The target was a cyclase/dehydrase from Chthoniobacter.

Target sequence: MNLDSQYSFKSVGASIVVSARVEEVYTHWVHVEEFPHFMGAVREIRNMEDNRFYWRVERHGKEYESELQIVLRIPNRRMAWRTISGAESSGVVGFDPLAGDKTRVSFKMKYVPGAGWEDAEELLKRVTARLENFKTYVESISALKSEARK

Starting binder sequence: MTAKEEAVIALNEQLEANGIDYTLTADDLTFTDYRDSPDGYTEDTYKHEFTDGNGDDFLITLNIYNFDTGEVKWLAPIEDEDDSLIAYVYN

Here is the predicted structure of the unmutated complex.
């Protein structure tokens, strides 16, 4: 019997600074229909009842489906989620306003290795890249809004 | 029962479920920060660092959100010494 497998979960965490106000950053993060704009692997995402959402991603020629529930939503501050079905994960995202109309986004998740999850080092690289894509996406929208106001 | 007392009950359930040999009390959670949000709530943050009976180190953070409506929400992650998320509890 391998007792370590019953205890084996991993965690990944990363943060970025987005050059936009916390309200704008938070709004884009919680609006899940925008995820395909910065995560090319997402093939489908749908809002469901009771703060749940479904998504389907393609990795290495295989499709993976997950249903997640948002279990905490604190305006412009914090969001937490857990898996309802699919590859198990749960986590917290924090939003901290910084000087100069910037926001720190702090992401941390717990996951069970296997079925669709890489090892911790590779997953950290993927999470970091997704955060950077989100940053680029939000900053491009924020820049357009600033120009229009002029 | 206060939000802090509710959270301690849920935290102790998760400590036990994760094999962390420790029993938390409400007095262990030390106030560390306060934020008054323009979005209609305040945030009180409590923290407690401890070493469990197996010699492993952990950090508990409890965030309590008091909304102008009277609603109270809270979230408390349990993290290990490597900043790994072990579990979290919420109302």
């Amino acid at each position: 019997m391998n007792l370590d497998s019953q205890y084996s979960f991993k965690s990944v965490g990363a943060s970025i600074v987005v050059s936009a106000r916390v309200e704008e950053v938070y709004t884009h993060w919680v609006h899940v229909e925008e995820f395909p704009h910065f995560m090319g692997a997402v093939r489908e995402i749908r809002n469901m009842e009771d703060n749940r959402f479904y998504w389907r991603v393609e990795r290495h020629g295989k499709e993976y489906e997950s249903e997640l529930q948002i279990v905490l939503r604190i305006p412009n501050r914090r969001m937490a989620w857990r898996t309802i079905s699919g590859a198990e994960s749960s986590g917290v995202v924090g939003f901290d306003p910084l000087a100069g109309d910037k926001t720190r986004v702090s992401f941390k998740m717990k996951y069970v290795p296997g079925a669709g999850w890489e090892d911790a080092e590779e997953l950290l690289k993927r999470v970091t890249a997704r955060l950077e894509n989100f940053k680029t996406y939000v900053e491009s929208i924020s820049a357009l809004k600033s120009e229009a106001r002029k | 029962m206060t939000a802090k007392e509710e959270a301690v009950i849920a935290l102790n359930e998760q400590l036990e479920a994760n094999g962390i040999d420790y029993t938390l009390t409400a007095d262990d959670l030390t106030f560390t920060d306060y934020r008054d949000s323009p979005d209609g709530y305040t945030e009180d943050t409590y923290k407690h660092e401890f070493t469990d009976g197996n010699g492993d180190d952990f950090l508990i953070t409890l965030n309590i959100y008091n909304f102008d409506t009277g609603e109270v929400k809270w979230l408390a992650p349990i993290e290990d010494e490597d900043d790994s998320l072990i579990a979290y509890v919420y109302n």

None of these binders was made or assayed; all structures and effects on binding are computational predictions.

## Round 1: R35L/S84E

Binder R35, on strand 1, lay near the like-charged target R77, while loop residue S84 grazed target S11. Predicted binding was essentially unchanged by R35L/S84E, and the starting design remained the incumbent. L35 rested against R77 and E84 against S11, but binder L75 lost contact with target R78. Any benefit from removing the repulsion was apparently small or offset.

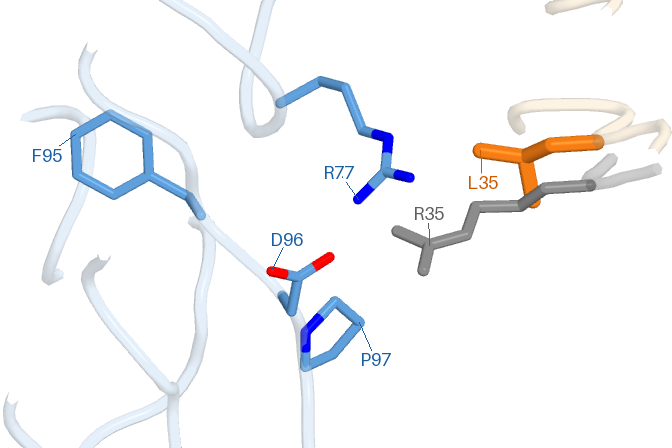
R35L beside target R77, F95, D96 and P97, with the old side chain in gray, the new one in orange and target residues in blue. Here and below, any dashes link polar atoms that lie close in one sampled model; some don't hold up in repeat predictions, and the text doesn't count them.

## Round 2: D39R/E43R

Binder loop residue D39 hydrogen-bonded to target N76, and E43, on strand 2, formed salt bridges with target R77 and R78. D39R/E43R greatly reduced predicted binding and was discarded. The variant could not be placed reliably on the target. Bringing positive charges toward an arginine-rich patch was probably unfavorable, although the two mutations were not separated.

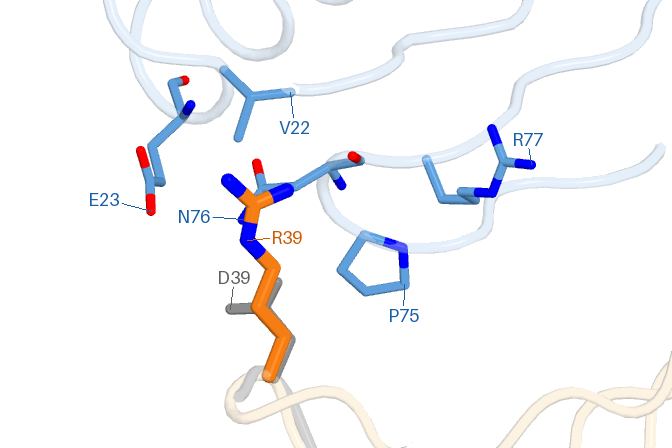
D39R overlaid on the incumbent's pose, with target V22, E23, P75, N76 and R77.

## Round 3: T25I/D39Y

Binder T25 sat in a loop without persistent target contact, whereas D39 touched target N76. With T25I/D39Y, predicted binding stayed about level, and the incumbent was retained. I25 also made no lasting contact. Y39 still lay against N76 but hydrogen-bonded to target E23 instead, suggesting that aspartate was dispensable here.

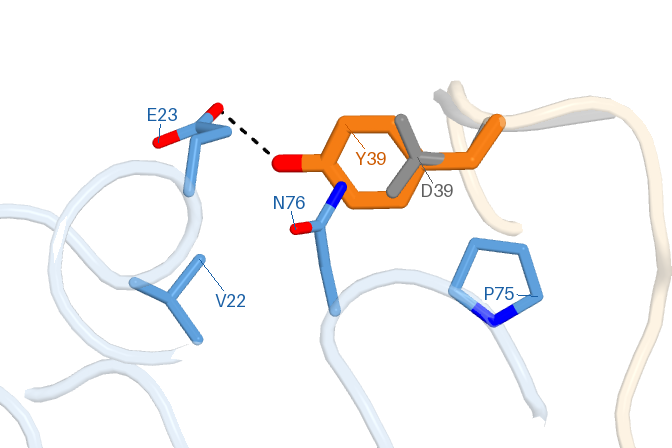
D39Y with target V22, E23, P75 and N76.

## Round 4: Y41R

On binder strand 2, Y41 lay against target I74 and P75 and hydrogen-bonded to the P75 backbone. Y41R caused a large reduction in predicted binding and was rejected. The binder adopted a different pose, with R41 near the like-charged target K145. A flexible, charged side chain was evidently a poor substitute for a ring on this nonpolar patch.

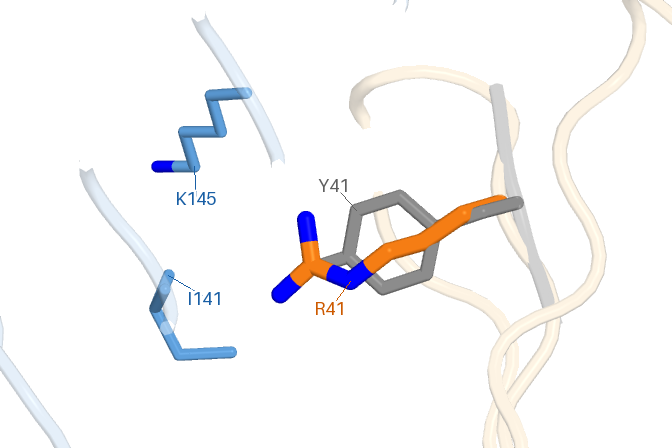
Y41R with target I141 and K145, the earlier binder overlaid on the variant's pose.

## Round 5: Y65W

Binder Y65, on strand 3, contacted target I74 and hydrogen-bonded to target R78. Y65W improved predicted binding and became the incumbent. W65 spread across target L72, I74 and R78. The broader nonpolar surface of the indole probably outweighed the loss of both the tyrosine's hydrogen bond and the salt bridge between binder E43 and R78.

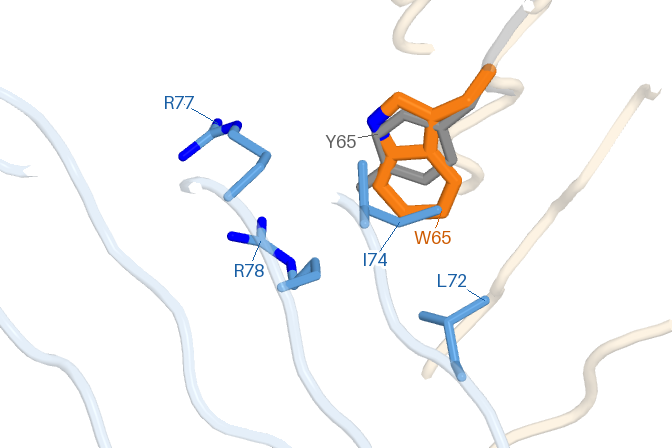
Y65W with target L72, I74, R77 and R78.

## Round 6: L75E/S84D

Binder L75, on strand 4, touched target L72 and V92, and S84 made only glancing contact with target S11. Predicted binding improved with L75E/S84D, and both mutations were carried forward alongside W65.

E75 retained the L72 contact and formed a salt bridge with target R78, while D84 settled against S11. Binder Y88 lost its hydrogen bond to the target W81 backbone and its contacts with S90 and G91. Giving R78 an acidic partner again was a plausible source of the gain, but neither mutation was made alone.

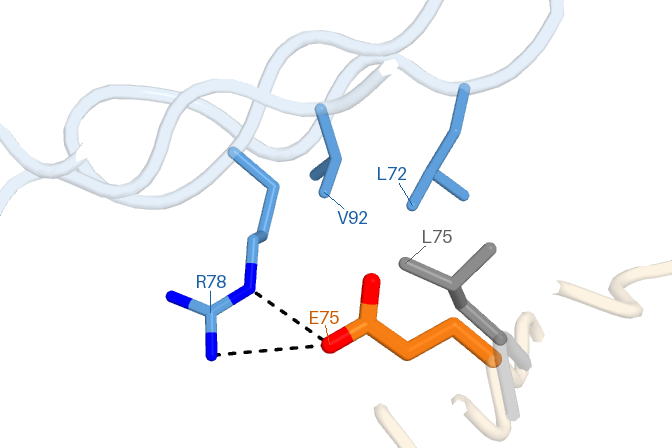
L75E with target L72, R78 and V92.

## Round 7: A17L/E79A

Binder A17, in helix 1, had no stable target contact, while E79, on strand 4, formed a salt bridge with target K108. A17L/E79A reduced predicted binding and was not kept. Neither new residue engaged the target consistently, and binder L85 also lost its contact with K108. Weaker anchoring around this lysine was a likely explanation.

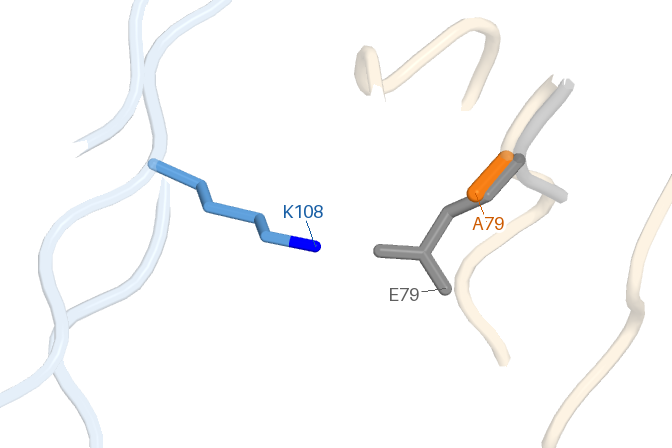
E79A with target K108.

## Round 8: A17L

A17L was next introduced alone, again replacing a helix residue with no sustained target contact. Predicted binding was about the same, so the incumbent stood. L17 likewise stayed out of the interface. This implicated E79A, and probably its missing salt bridge, in the preceding round's decline.

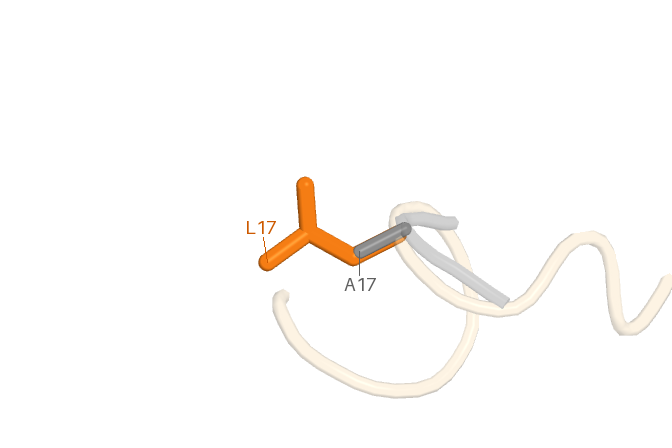
A17L, with no target residue near enough to be drawn.

## Round 9: Y41W/E79D

Binder Y41 covered target I74 and P75, and E79 paired with target K108. Y41W/E79D made no appreciable difference to predicted binding and was not adopted. W41 kept the hydrogen bond to the P75 backbone and lay against target I74 and R77, while D79 preserved the salt bridge. These positions appeared to accept substitutes that conserved the aromatic ring and the negative charge, respectively.

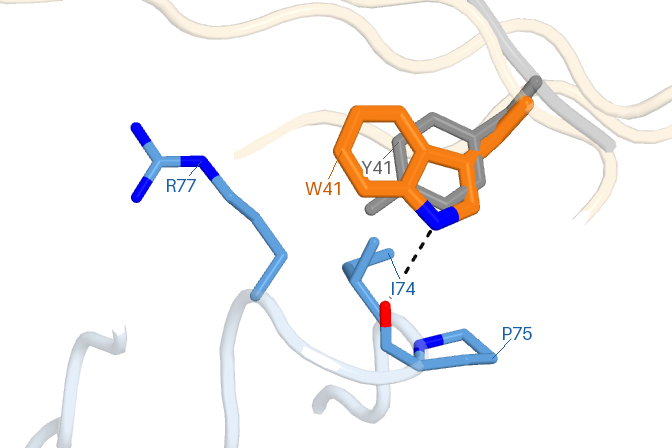
Y41W with target I74, P75 and R77.

## Round 10: N18V/E43L

Binder N18, in helix 1, lacked regular target contact, and E43 formed a salt bridge with target R77. Predicted binding was sharply reduced by N18V/E43L, which was discarded. No dependable binding arrangement emerged. Leucine could not balance the charge of R77, a likely cause, though an effect of N18V on the binder's fold could not be excluded.

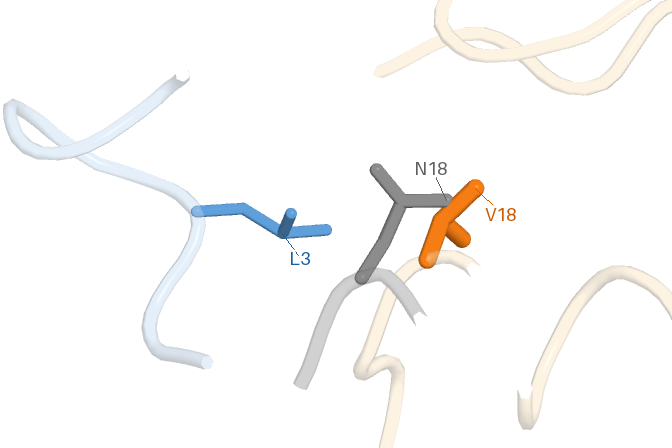
N18V with target L3.

## Round 11: E43Y/D84H

In the incumbent, binder E43 paired with target R77 and D84 rested against target S11. E43Y/D84H led to much lower predicted binding and was rejected. H84 maintained the S11 contact, but Y43 only brushed R77.

The changes extended to other binder residues: W65 lost target L72, D83 lost its backbone hydrogen bond to target K108, and D39 came near the like-charged target E23. New contacts from Y41 to target R77 and from Y88 to target L72 evidently did not compensate. Removal of the E43 charge was again suspected but not isolated.

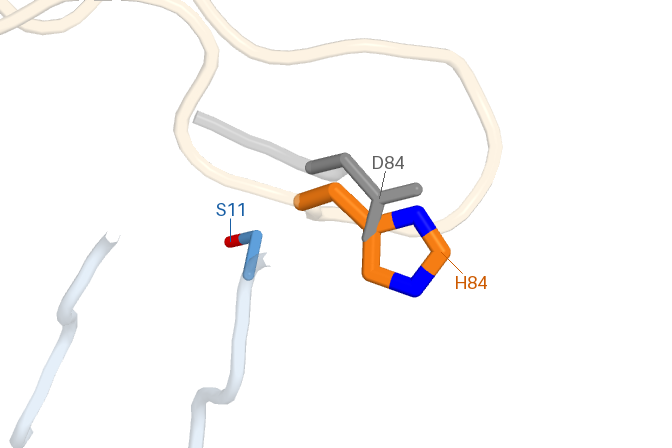
D84H with target S11.

## Round 12: W65Y/I86E

Binder W65 spanned target L72, I74, R77 and R78, while I86, on strand 5, made a backbone hydrogen bond to target K110. Predicted binding fell with W65Y/I86E, leaving the incumbent in place. E86 kept the backbone bond, but Y65 reached only I74. The smaller ring's reduced coverage was consistent with round 5, although I86E may also have contributed.

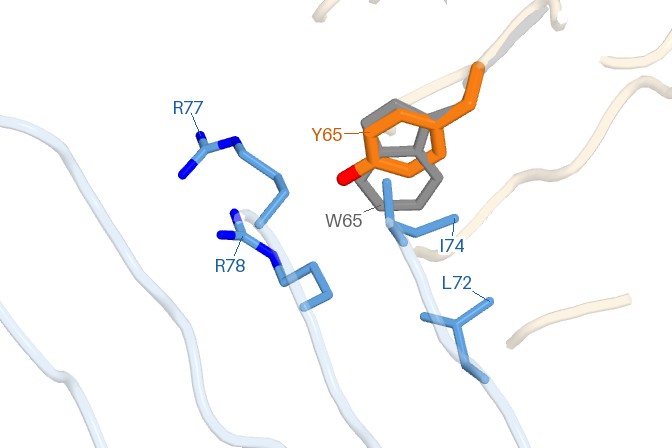
W65Y with target L72, I74, R77 and R78.

## Round 13: L85Q

Binder loop residue L85 leaned against target K108 and hydrogen-bonded through its backbone to target S11. L85Q severely reduced predicted binding and was dropped. The variant's position on the target was uncertain. Since glutamine has the same backbone groups, the leucine side chain probably mattered, perhaps by covering the aliphatic part of K108 and steadying the loop.

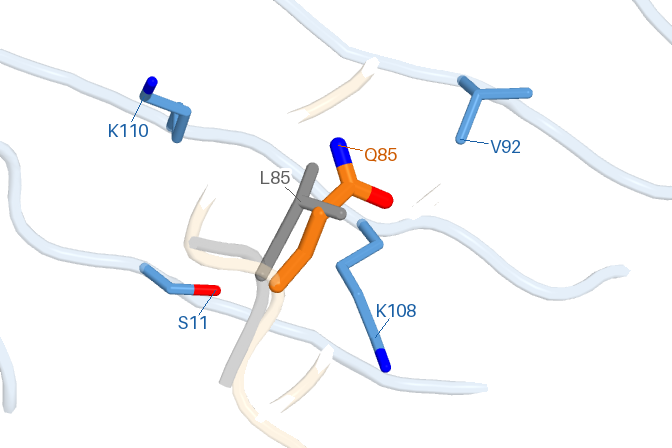
L85Q overlaid on the incumbent's pose, with target S11, V92, K108 and K110.

## Round 14: E75A

Binder E75 contacted target L72 and formed a salt bridge with target R78. Truncation by E75A greatly reduced predicted binding, and the glutamate was retained. The binder moved to another pose, in which A75 had no persistent target contact. Leucine had supported the original pose, so the loss probably reflected alanine's lack of both reach and charge.

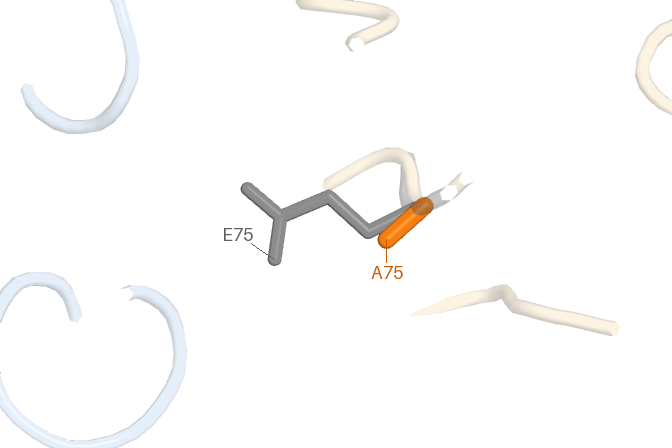
E75A with the earlier binder overlaid on the variant's pose and no target residue near enough to be drawn.

## Round 15: E75Y/N91Y

Binder E75 engaged target L72 and R78, whereas the C-terminal N91 only skimmed target V71. A large drop in predicted binding followed E75Y/N91Y, and the variant was set aside. Its placement was too uncertain to assign contacts. Tyrosine at 75 removed the charge facing R78 and may have crowded the site, but a contribution from N91Y remained possible.

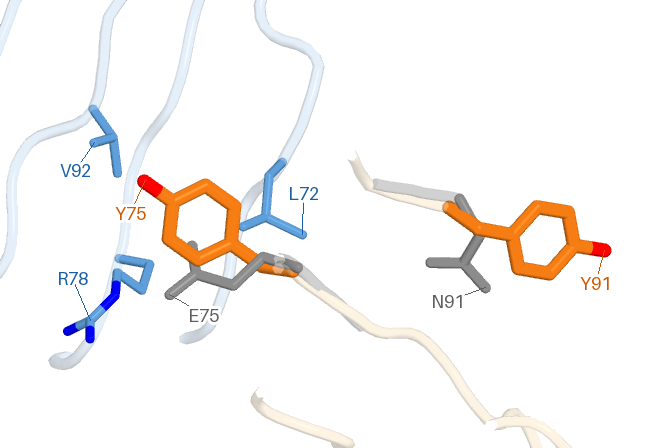
E75Y/N91Y overlaid on the incumbent's pose, with target L72, R78 and V92.

## Round 16: D84Y

Binder D84 lay against target S11. D84Y left predicted binding essentially unchanged and was not carried forward. Y84 made the same contact, so this loop position seemed to need neither a negative charge nor a small side chain. That tolerance indirectly pointed to L75E in round 6 and E43Y in round 11 as the more influential mutations.

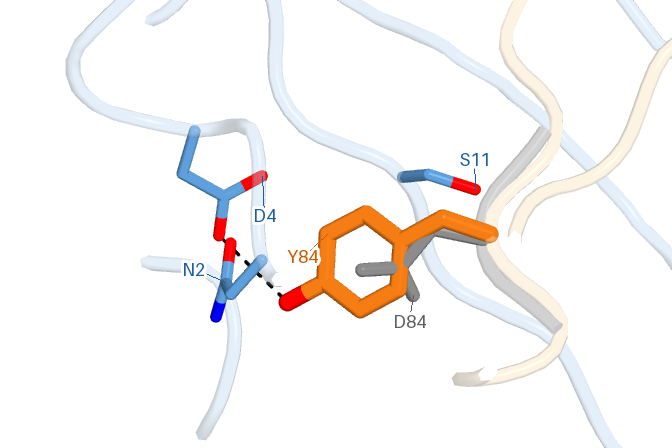
D84Y with target N2, D4 and S11.

## Round 17: N91A

At the binder's C terminus, N91 had marginal contact with target V71. Predicted binding was little altered by N91A, and the incumbent stayed. A91 grazed target L72, and binder K73 gained a hydrogen bond to the backbone of target R73, without evident benefit. The terminal asparagine appeared to contribute little.

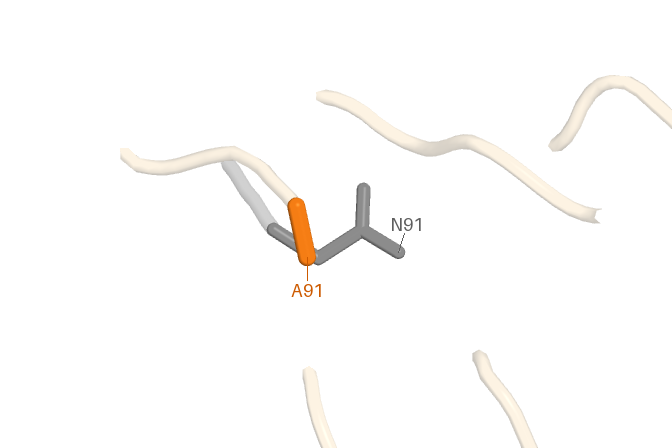
N91A, with no target residue near enough to be drawn.

## Round 18: K73W/E79R

On binder strand 4, K73 lay along target L72 and I74, and E79 paired with target K108. K73W/E79R reduced predicted binding substantially and was rejected. No reliable complex was obtained. Replacing the K108 salt bridge with like charges fitted the earlier preference for an acid at 79, although the bulk of W73 may also have interfered.

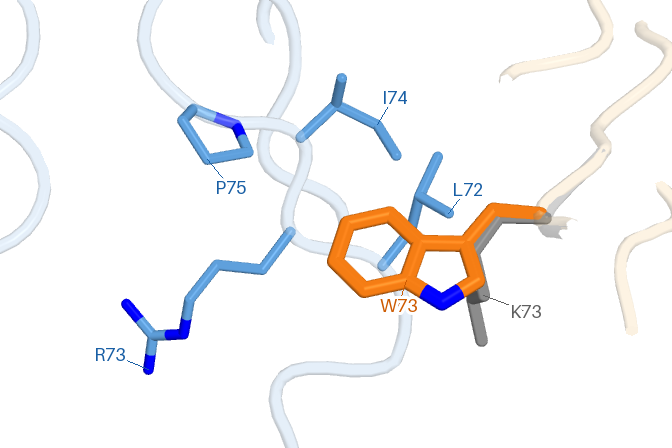
K73W overlaid on the incumbent's pose, with target L72, R73, I74 and P75.

## Final design

The best design overall was the round 6 incumbent, Y65W/L75E/S84D. Its predicted binding was far better than that of the starting binder, and its interface was modelled with confidence.

Final binder sequence: MTAKEEAVIALNEQLEANGIDYTLTADDLTFTDYRDSPDGYTEDTYKHEFTDGNGDDFLITLNIWNFDTGEVKWEAPIEDEDDDLIAYVYN

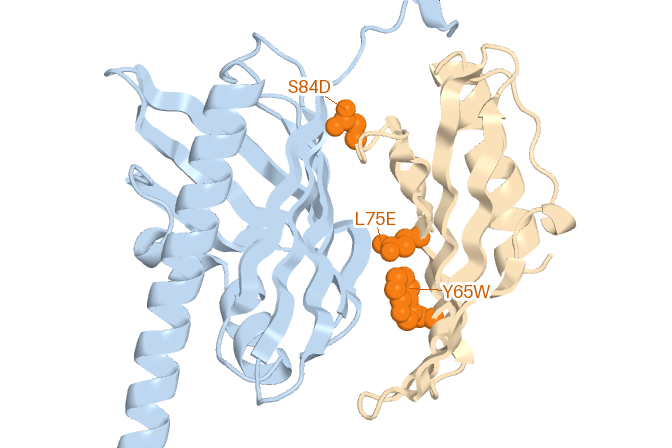
The whole final complex, with the target in pale blue, the binder in pale orange and the side chains that differ from the start as orange spheres.

The predictions favored aromatic coverage of target L72, I74 and P75. Tryptophan was preferred to tyrosine at binder position 65, either ring served at 41, and the untested F67 completed this patch. They also favored acids facing the neighboring basic residues: glutamate at binder 43 for target R77, glutamate at 75 for R78, and glutamate or aspartate at 79 for K108. The evidence for position 43 came only from paired mutations.

Leucine was favored at binder 85, within a segment whose backbone at 83, 85 and 86 hydrogen-bonded to target K108, S11 and K110. Position 84 accepted varied side chains, and 17, 25, 35, 39 and 91 each tolerated a substitution without a predicted gain. The predictions argued against neutralizing or reversing the acids at 43, 75 and 79, shortening 75 to alanine, or replacing Y41 with arginine or L85 with glutamine.